Biochemist: The target is the acetolactate synthase small subunit from Chloroflexia bacterium.

Target sequence: MQRSHTLVVLVEDQPGVLNRVVSLMRRRHFNIDSITVGHSEQPGLSRMTLIVTGEDNEVEQAGKQLYKLLEVVKVTDIPAEEAITRELVIVKVAAKGPQRSEVIQIAEIYSARILDATPNTLMIQATGSEDHIDSFLAMMKVFGIREMARSGKIAMSRGSMPAKQGRIDRIGDGSYAVAD

Starting minibinder: MKKETRTVDNKYNKIHITLEEVNGKYQLLIVVNQYDDGKPSHSAGLDVSGKNKKKMLKVVDRFIKKAKKVAKDPDKVEDAFLEAADELLQIARE

In silico complex, binder last:
Amino acid sequence: MQRSHTLVVLVEDQPGVLNRVVSLMRRRHFNIDSITVGHSEQPGLSRMTLIVTGEDNEVEQAGKQLYKLLEVVKVTDIPAEEAITRELVIVKVAAKGPQRSEVIQIAEIYSARILDATPNTLMIQATGSEDHIDSFLAMMKVFGIREMARSGKIAMSRGSMPAKQGRIDRIGDGSYAVAD
Amino acid sequence: MKKETRTVDNKYNKIHITLEEVNGKYQLLIVVNQYDDGKPSHSAGLDVSGKNKKKMLKVVDRFIKKAKKVAKDPDKVEDAFLEAADELLQIARE
Repeated sequence: MQRSHTLVVLVEDQPGVLNRVVSLMRRRHFNIDSITVGHSEQPGLSRMTLIVTGEDNEVEQAGKQLYKLLEVVKVTDIPAEEAITRELVIVKVAAKGPQRSEVIQIAEIYSARILDATPNTLMIQATGSEDHIDSFLAMMKVFGIREMARSGKIAMSRGSMPAKQGRIDRIGDGSYAVAD
Repeated sequence: MKKETRTVDNKYNKIHITLEEVNGKYQLLIVVNQYDDGKPSHSAGLDVSGKNKKKMLKVVDRFIKKAKKVAKDPDKVEDAFLEAADELLQIARE
């Protein structure tokens, strides 16, 4: 049964490492729905969040193969119920005349950030859970969304459930203890 | 607000890039949305902060040029993004 999996891959910042991770997943015929990348809390390490569709056992095997890459420090497949996830969206919204104040008020309600303003439009960034972003977009559709870009997710296990052996078997659980 | 933006909007890709100066550093955000027959198919994102605006923008502009050139091939657009992301992560640590 194919399901969406959230893989968090911690890698050393070396030339070509991101492509090597993605190429491995492609060779195993996974559909990579989303790739999000940024620096991690540890100097020299970056964090990739991959949303992939596949069967549980196939994704588990791919995770094990990722550890064979020299630059891969940790691979975590976070179960959906244990994940805190965030997405980012940028929208360009029609915001002319009296509607402009309404758009700004809604942006404030969603704790969103205005990135750019023209006489007829506002560009707005929102971050949050998938539900938060979906709700935000539904409100903005009322005024007319001229452009929209929605990132993939970044994800982390809930703070009360550290990455120990018992939650994510064999995939880097506990061994990455960031407080090291 | 002082920022620069770059966009690509075509049948296959919507790419949105922002660069904003914050306390002497430049916060760069790249968001890529790919479409197949008008439906969302893939996304990619990069968030980095660095001091070298010129180097960062040079990589960004090269990425945009390549993404437009290979727009119909989602794997090649993704490869261009990954190459750009690799370079930007290195530049941001300088």

Structural biologist: All structures and outcomes here are computed predictions, not assay measurements.

Biochemist: What do the binder replacements p.Ser43Leu, p.Asp75Glu and p.Ala92Ser do together?

Structural biologist: Predicted affinity is essentially unchanged, so the starting design remains the current lead. Strand position 43 keeps its backbone pairing and trades a hydrogen bond to target Ser34 for packing against Ser34, Ser151 and Gly152. Binder Glu75 lacks aspartate's salt bridge to target Arg26, and position 92 still only grazes target His39. Gains and losses may cancel.

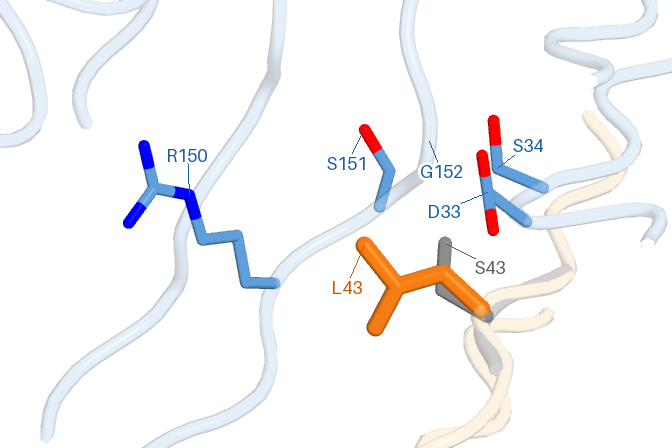
Binder p.Ser43Leu near target Ser34, Ser151 and Gly152, with the old side chain gray, the new one orange and target residues blue. Only one of the repeated predictions is pictured each time, with dashes for its possible hydrogen bonds; the text goes by what most predictions agree on, which may be fewer bonds.

Biochemist: How about p.Glu20Val, p.Asn33Gln and p.Asp79Tyr?

Structural biologist: This trial scores below the current lead. Binder position 33 loses its hydrogen bond to the target's Arg150 backbone and rests against Ala149. Binder Tyr79 leans on target Asn19, giving up aspartate's hydrogen bond there and its salt bridge to Arg26. Those losses could matter, but no replacement is isolated.

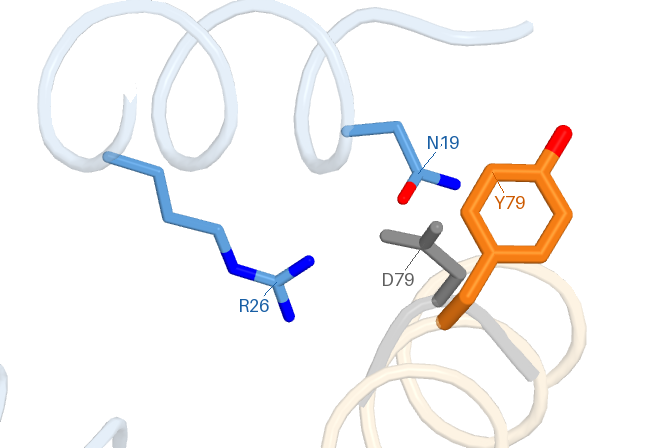
Binder p.Asp79Tyr with target Asn19 and Arg26.

Biochemist: And p.Glu20Tyr alone?

Structural biologist: Predicted affinity is lower. Neither side chain at this strand position contacts the target consistently. Binder Val48 gains packing on target His39 while binder Leu89 loses a backbone hydrogen bond to it, but the cause is unclear.

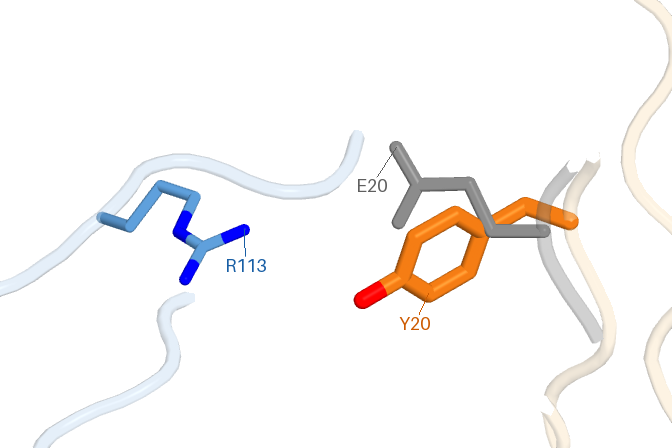
Binder p.Glu20Tyr with target Arg113.

Biochemist: What happens with p.Ala44Leu?

Structural biologist: It scores about level with the current lead and is not kept. Alanine, in the binder's pairing strand, only brushes target Ile35, whereas leucine sits against it. Other contacts shift, including loss of the salt bridge from binder Asp75 to target Arg26, perhaps offsetting the gain.

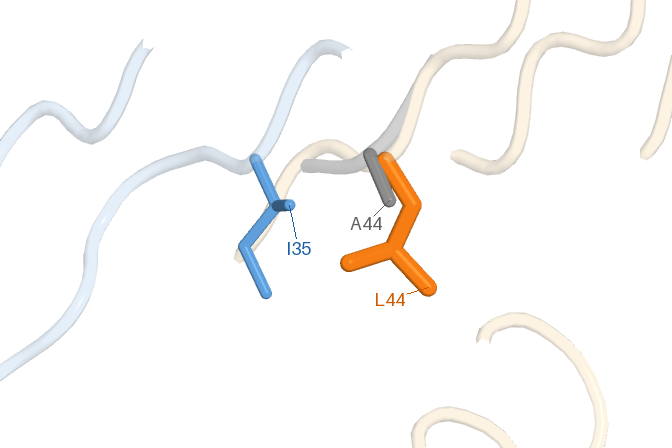
Binder p.Ala44Leu beside target Ile35.

Biochemist: And p.Ala44Asp at the same position?

Structural biologist: That is expected to reduce affinity sharply, and the complex cannot be modelled reliably. Since alanine and leucine are both tolerated, the likely problem is burying a charge beside the target's hydrophobic Ile35.

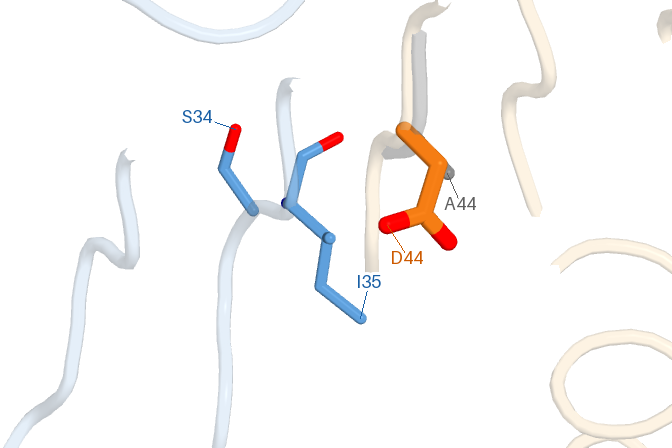
Binder p.Ala44Asp, overlaid on the earlier pose, with target Ser34 and Ile35.

Biochemist: What does p.Ala92Leu do?

Structural biologist: It scores below the current lead. This helix position now presses on target His39, while binder Leu89 and Arg93 lose contact with that histidine. Crowding is possible, but the earlier variant containing Ser92 loses the same contacts without falling behind, so they are not a full explanation.

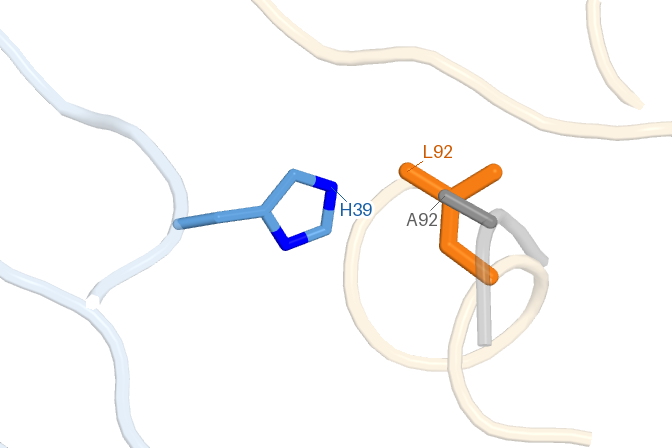
Binder p.Ala92Leu beside target His39.

Biochemist: How do p.Leu46Tyr, p.Asp47Thr and p.Asp86Lys fare?

Structural biologist: Predicted affinity is far lower, with no dependable binding arrangement. In the current lead, binder Leu46 rests on target Val37, binder Asp47 pairs with its backbone, and binder Asp86 meets target Gly16 and Leu18. Extra bulk or the charge reversal might disrupt these, but their effects cannot be separated.

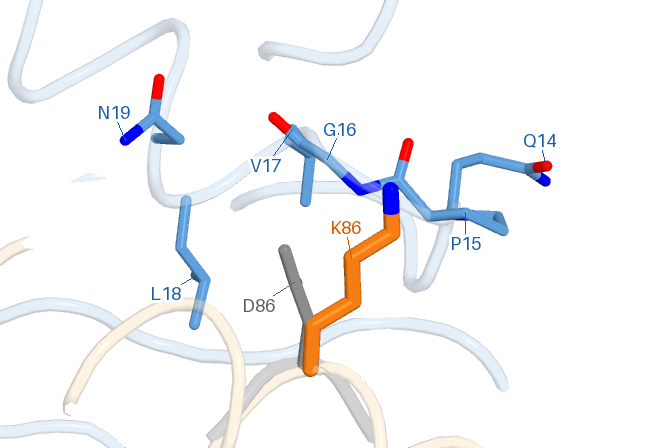
Binder p.Asp86Lys, overlaid on the earlier pose, with target Gln14 through Asn19.

Biochemist: What about p.Lys14Phe?

Structural biologist: The replacement is expected to reduce affinity. Lysine on this binder strand has no lasting target contact, and phenylalanine only skims target Met148. The contacts do not account for the drop.

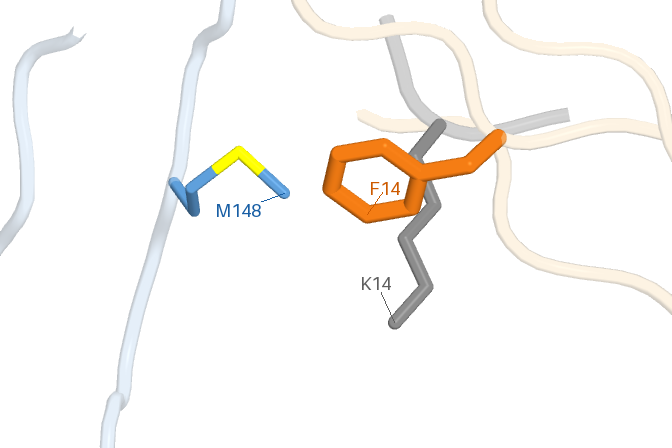
Binder p.Lys14Phe near target Met148.

Biochemist: And p.Asp86Ser?

Structural biologist: Predicted affinity is higher, and this becomes the current lead. Aspartate on the binder helix lies against target Gly16 and Leu18 and hydrogen-bonds to the Gly16 backbone. Serine bonds to the target's Gln14 backbone instead, and binder Asp79 gains a backbone hydrogen bond with target Asn19. A small, neutral hydroxyl may fit this loop more easily, without the cost of stripping water from a charge.

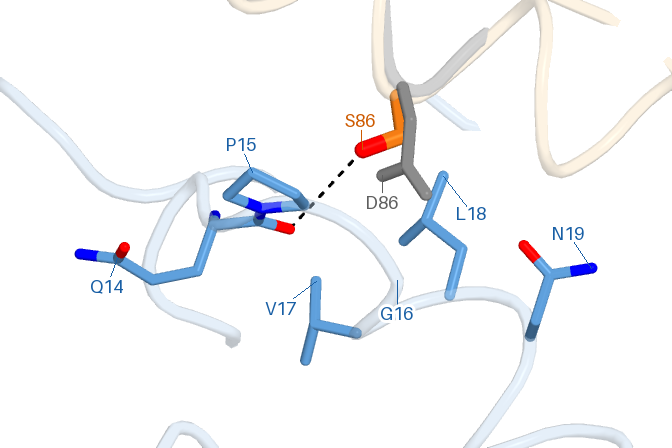
Binder p.Asp86Ser with target Gln14 through Asn19.

Biochemist: With Ser86 in place, what does p.Leu89Asp do?

Structural biologist: It scores far below the current lead, and no trustworthy complex emerges. Leucine on the binder helix covers target Gly38 and His39. A short, charged side chain probably cannot replace that nonpolar surface.

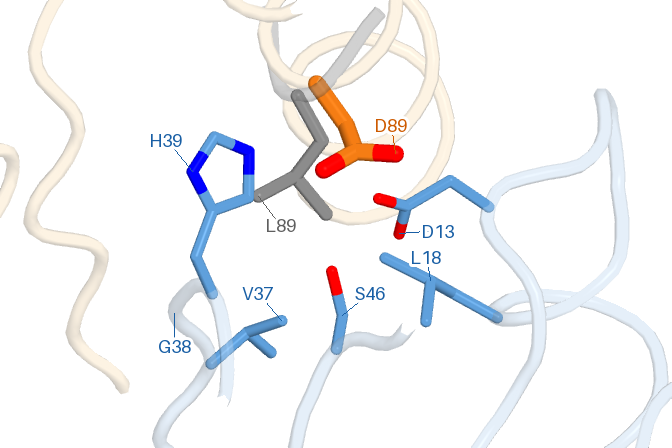
Binder p.Leu89Asp, overlaid on the earlier pose, with target Leu18, Val37, Gly38 and His39.

Biochemist: What about p.Leu82His?

Structural biologist: Predicted affinity is much lower, and the binder's placement becomes uncertain. Leucine reaches from the helix into a mostly hydrophobic patch of target Leu18, Asn19, Val22 and Ile35. A rigid, polar ring presumably suits it poorly.

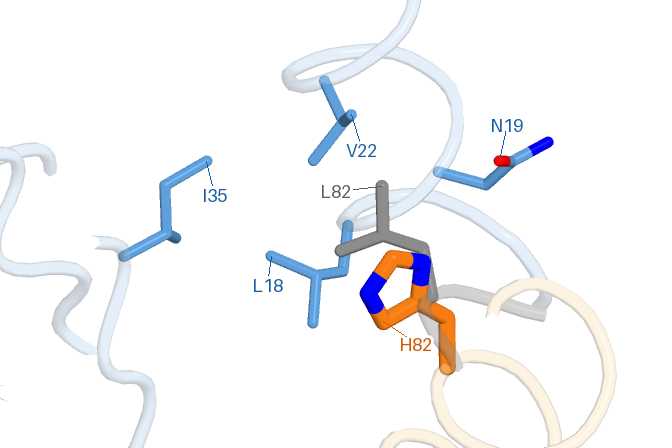
Binder p.Leu82His with target Leu18, Asn19, Val22 and Ile35.

Biochemist: How does p.Gly45Thr compare?

Structural biologist: It is expected to enhance affinity and joins the current lead. Glycine offers only backbone pairing with target Ile35 and Val37. Threonine keeps that, nestles against target Thr36 and Ser151, and hydrogen-bonds to the Gly152 backbone. Its branched shape also favors strands, which may help.

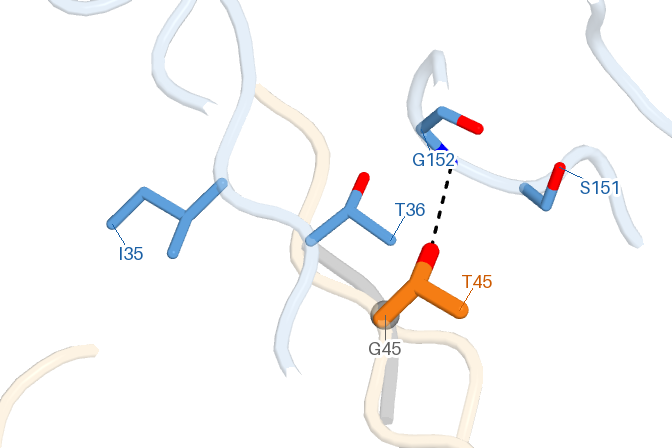
Binder p.Gly45Thr with target Ile35, Thr36, Ser151 and Gly152.

Biochemist: And p.Thr18Leu, p.Asn33His and p.Gln90Ile together?

Structural biologist: This trial scores above the current lead, so all three carry forward. Binder Leu18 comes just within reach of target Ile90. Binder His33 keeps the hydrogen bond to the target's Arg150 backbone and adds packing on Ala149 and Arg150. The binder's own Ile90 gives up a hydrogen bond to target Asp13 but extends its packing to Gln14 and Pro15. Binder His16 also gains hydrogen bonds to target Glu147 and Met148. Broader contact may explain the gain, though no single replacement can take credit.

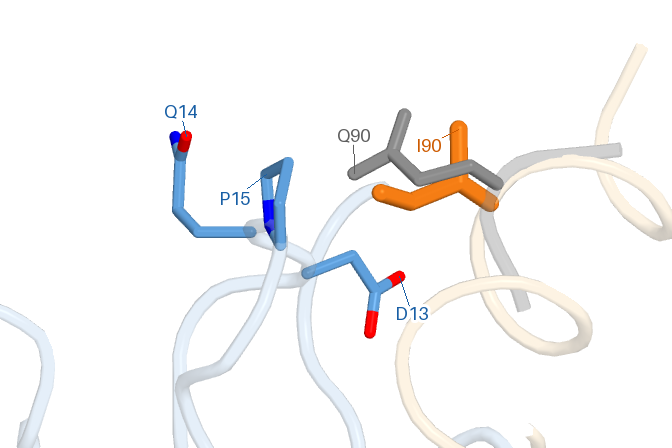
Binder p.Gln90Ile with target Asp13, Gln14 and Pro15.

Biochemist: What does p.Lys3Arg change?

Structural biologist: Predicted affinity stays about the same, and Lys3 remains. Both positive side chains on the binder's first strand sit at the fringe, hardly meeting target Leu115.

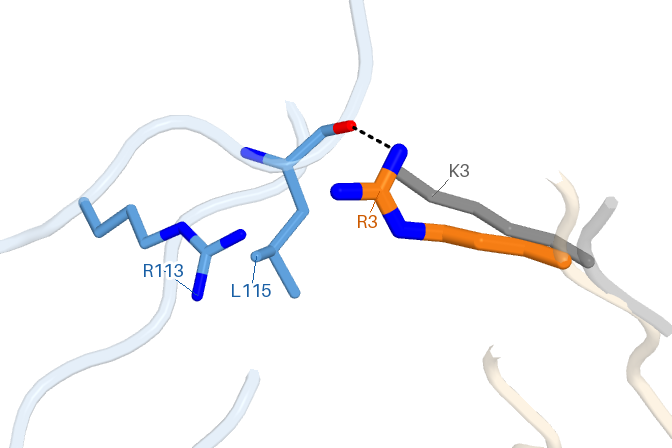
Binder p.Lys3Arg near target Arg113 and Leu115.

Biochemist: How about p.Asp47Phe?

Structural biologist: It scores on a par with the current lead, which keeps Asp47. Backbone pairing with target Val37 persists, and the ring adds contact with target Thr36, Leu88 and Ser151. More contact does not always improve the prediction.

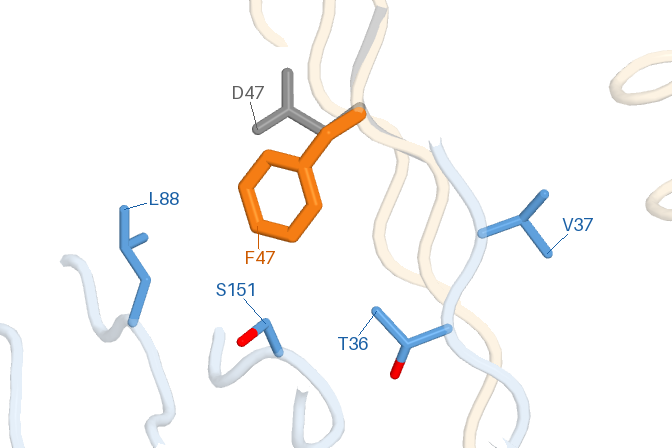
Binder p.Asp47Phe with target Thr36, Val37, Leu88 and Ser151.

Biochemist: What happens with the reversal p.Thr45Gly?

Structural biologist: Predicted affinity is lower. Strand pairing survives, but contacts with target Thr36, Ser151 and Gly152 vanish, as does the hydrogen bond from binder His16 to target Glu147. Threonine thus outperforms glycine in both backgrounds.

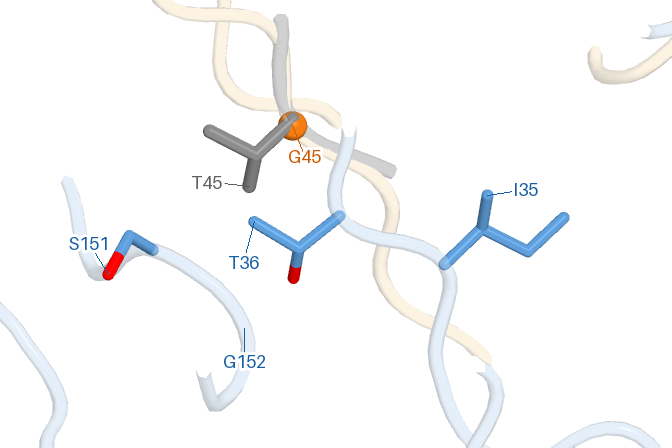
Binder p.Thr45Gly with target Ile35, Thr36, Ser151 and Gly152.

Biochemist: And p.Glu78Asp, p.Leu82Glu and p.Leu89Met?

Structural biologist: Together they are expected to reduce affinity. Binder Asp78 keeps the salt bridge to target Arg26, and binder Glu82 adds another, but both positions lose touch with target Ile35. Binder Met89 reaches target Asp13 while giving up packing on Gly38 and His39. Charge in the hydrophobic patch is a plausible cause, consistent with the His82 result, but it is not isolated.

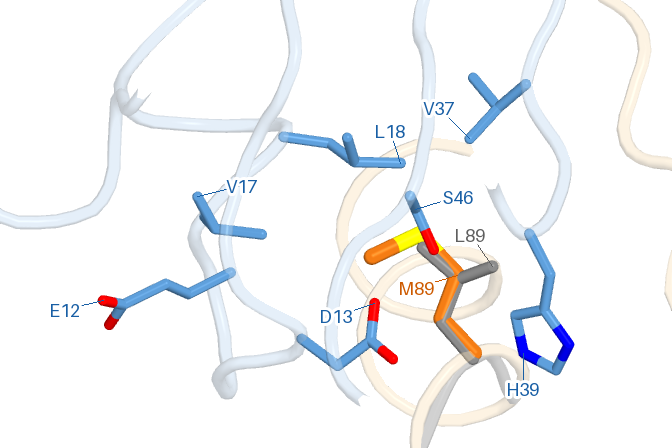
Binder p.Leu89Met with target Asp13, Leu18, Val37, His39 and Ser46.

Biochemist: Which design comes out best overall?

Structural biologist: The one carrying p.Thr18Leu, p.Asn33His, p.Gly45Thr, p.Asp86Ser and p.Gln90Ile. It scores far above the start, with a confidently predicted interface.

Final sequence: MKKETRTVDNKYNKIHILLEEVNGKYQLLIVVHQYDDGKPSHSATLDVSGKNKKKMLKVVDRFIKKAKKVAKDPDKVEDAFLEAASELLIIARE

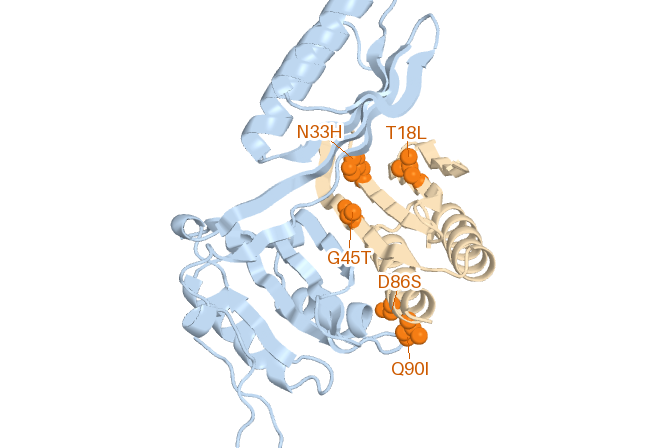
The final complex, with the target pale blue, the binder pale orange and side chains that differ from the start as orange spheres.

Biochemist: So what does this target want from a binder?

Structural biologist: The predictions favor a strand that pairs with target Asp33, Ile35 and Val37 through binder positions 43, 45 and 47. Threonine suits 45, and alanine or leucine suits 44. Along the binder helix, they favor leucine at 82 against target Leu18, Val22 and Ile35, leucine at 89 against Val37 through His39, and a small, neutral serine at 86.

Around this core, the best model uses binder Asp75, Glu78 and Asp79 against target Arg26, and binder Arg93 against target Asp13. Binder His16 and His33 engage target Glu147 through Arg150, and binder Ile90 covers the loop around target Pro15, although these are not tested individually.

The predictions argue most strongly against aspartate at binder 44 or 89 and histidine at 82. They also disfavor glycine at 45, leucine at 92, and the aromatic replacements at 14 and 20, which find little target surface to meet.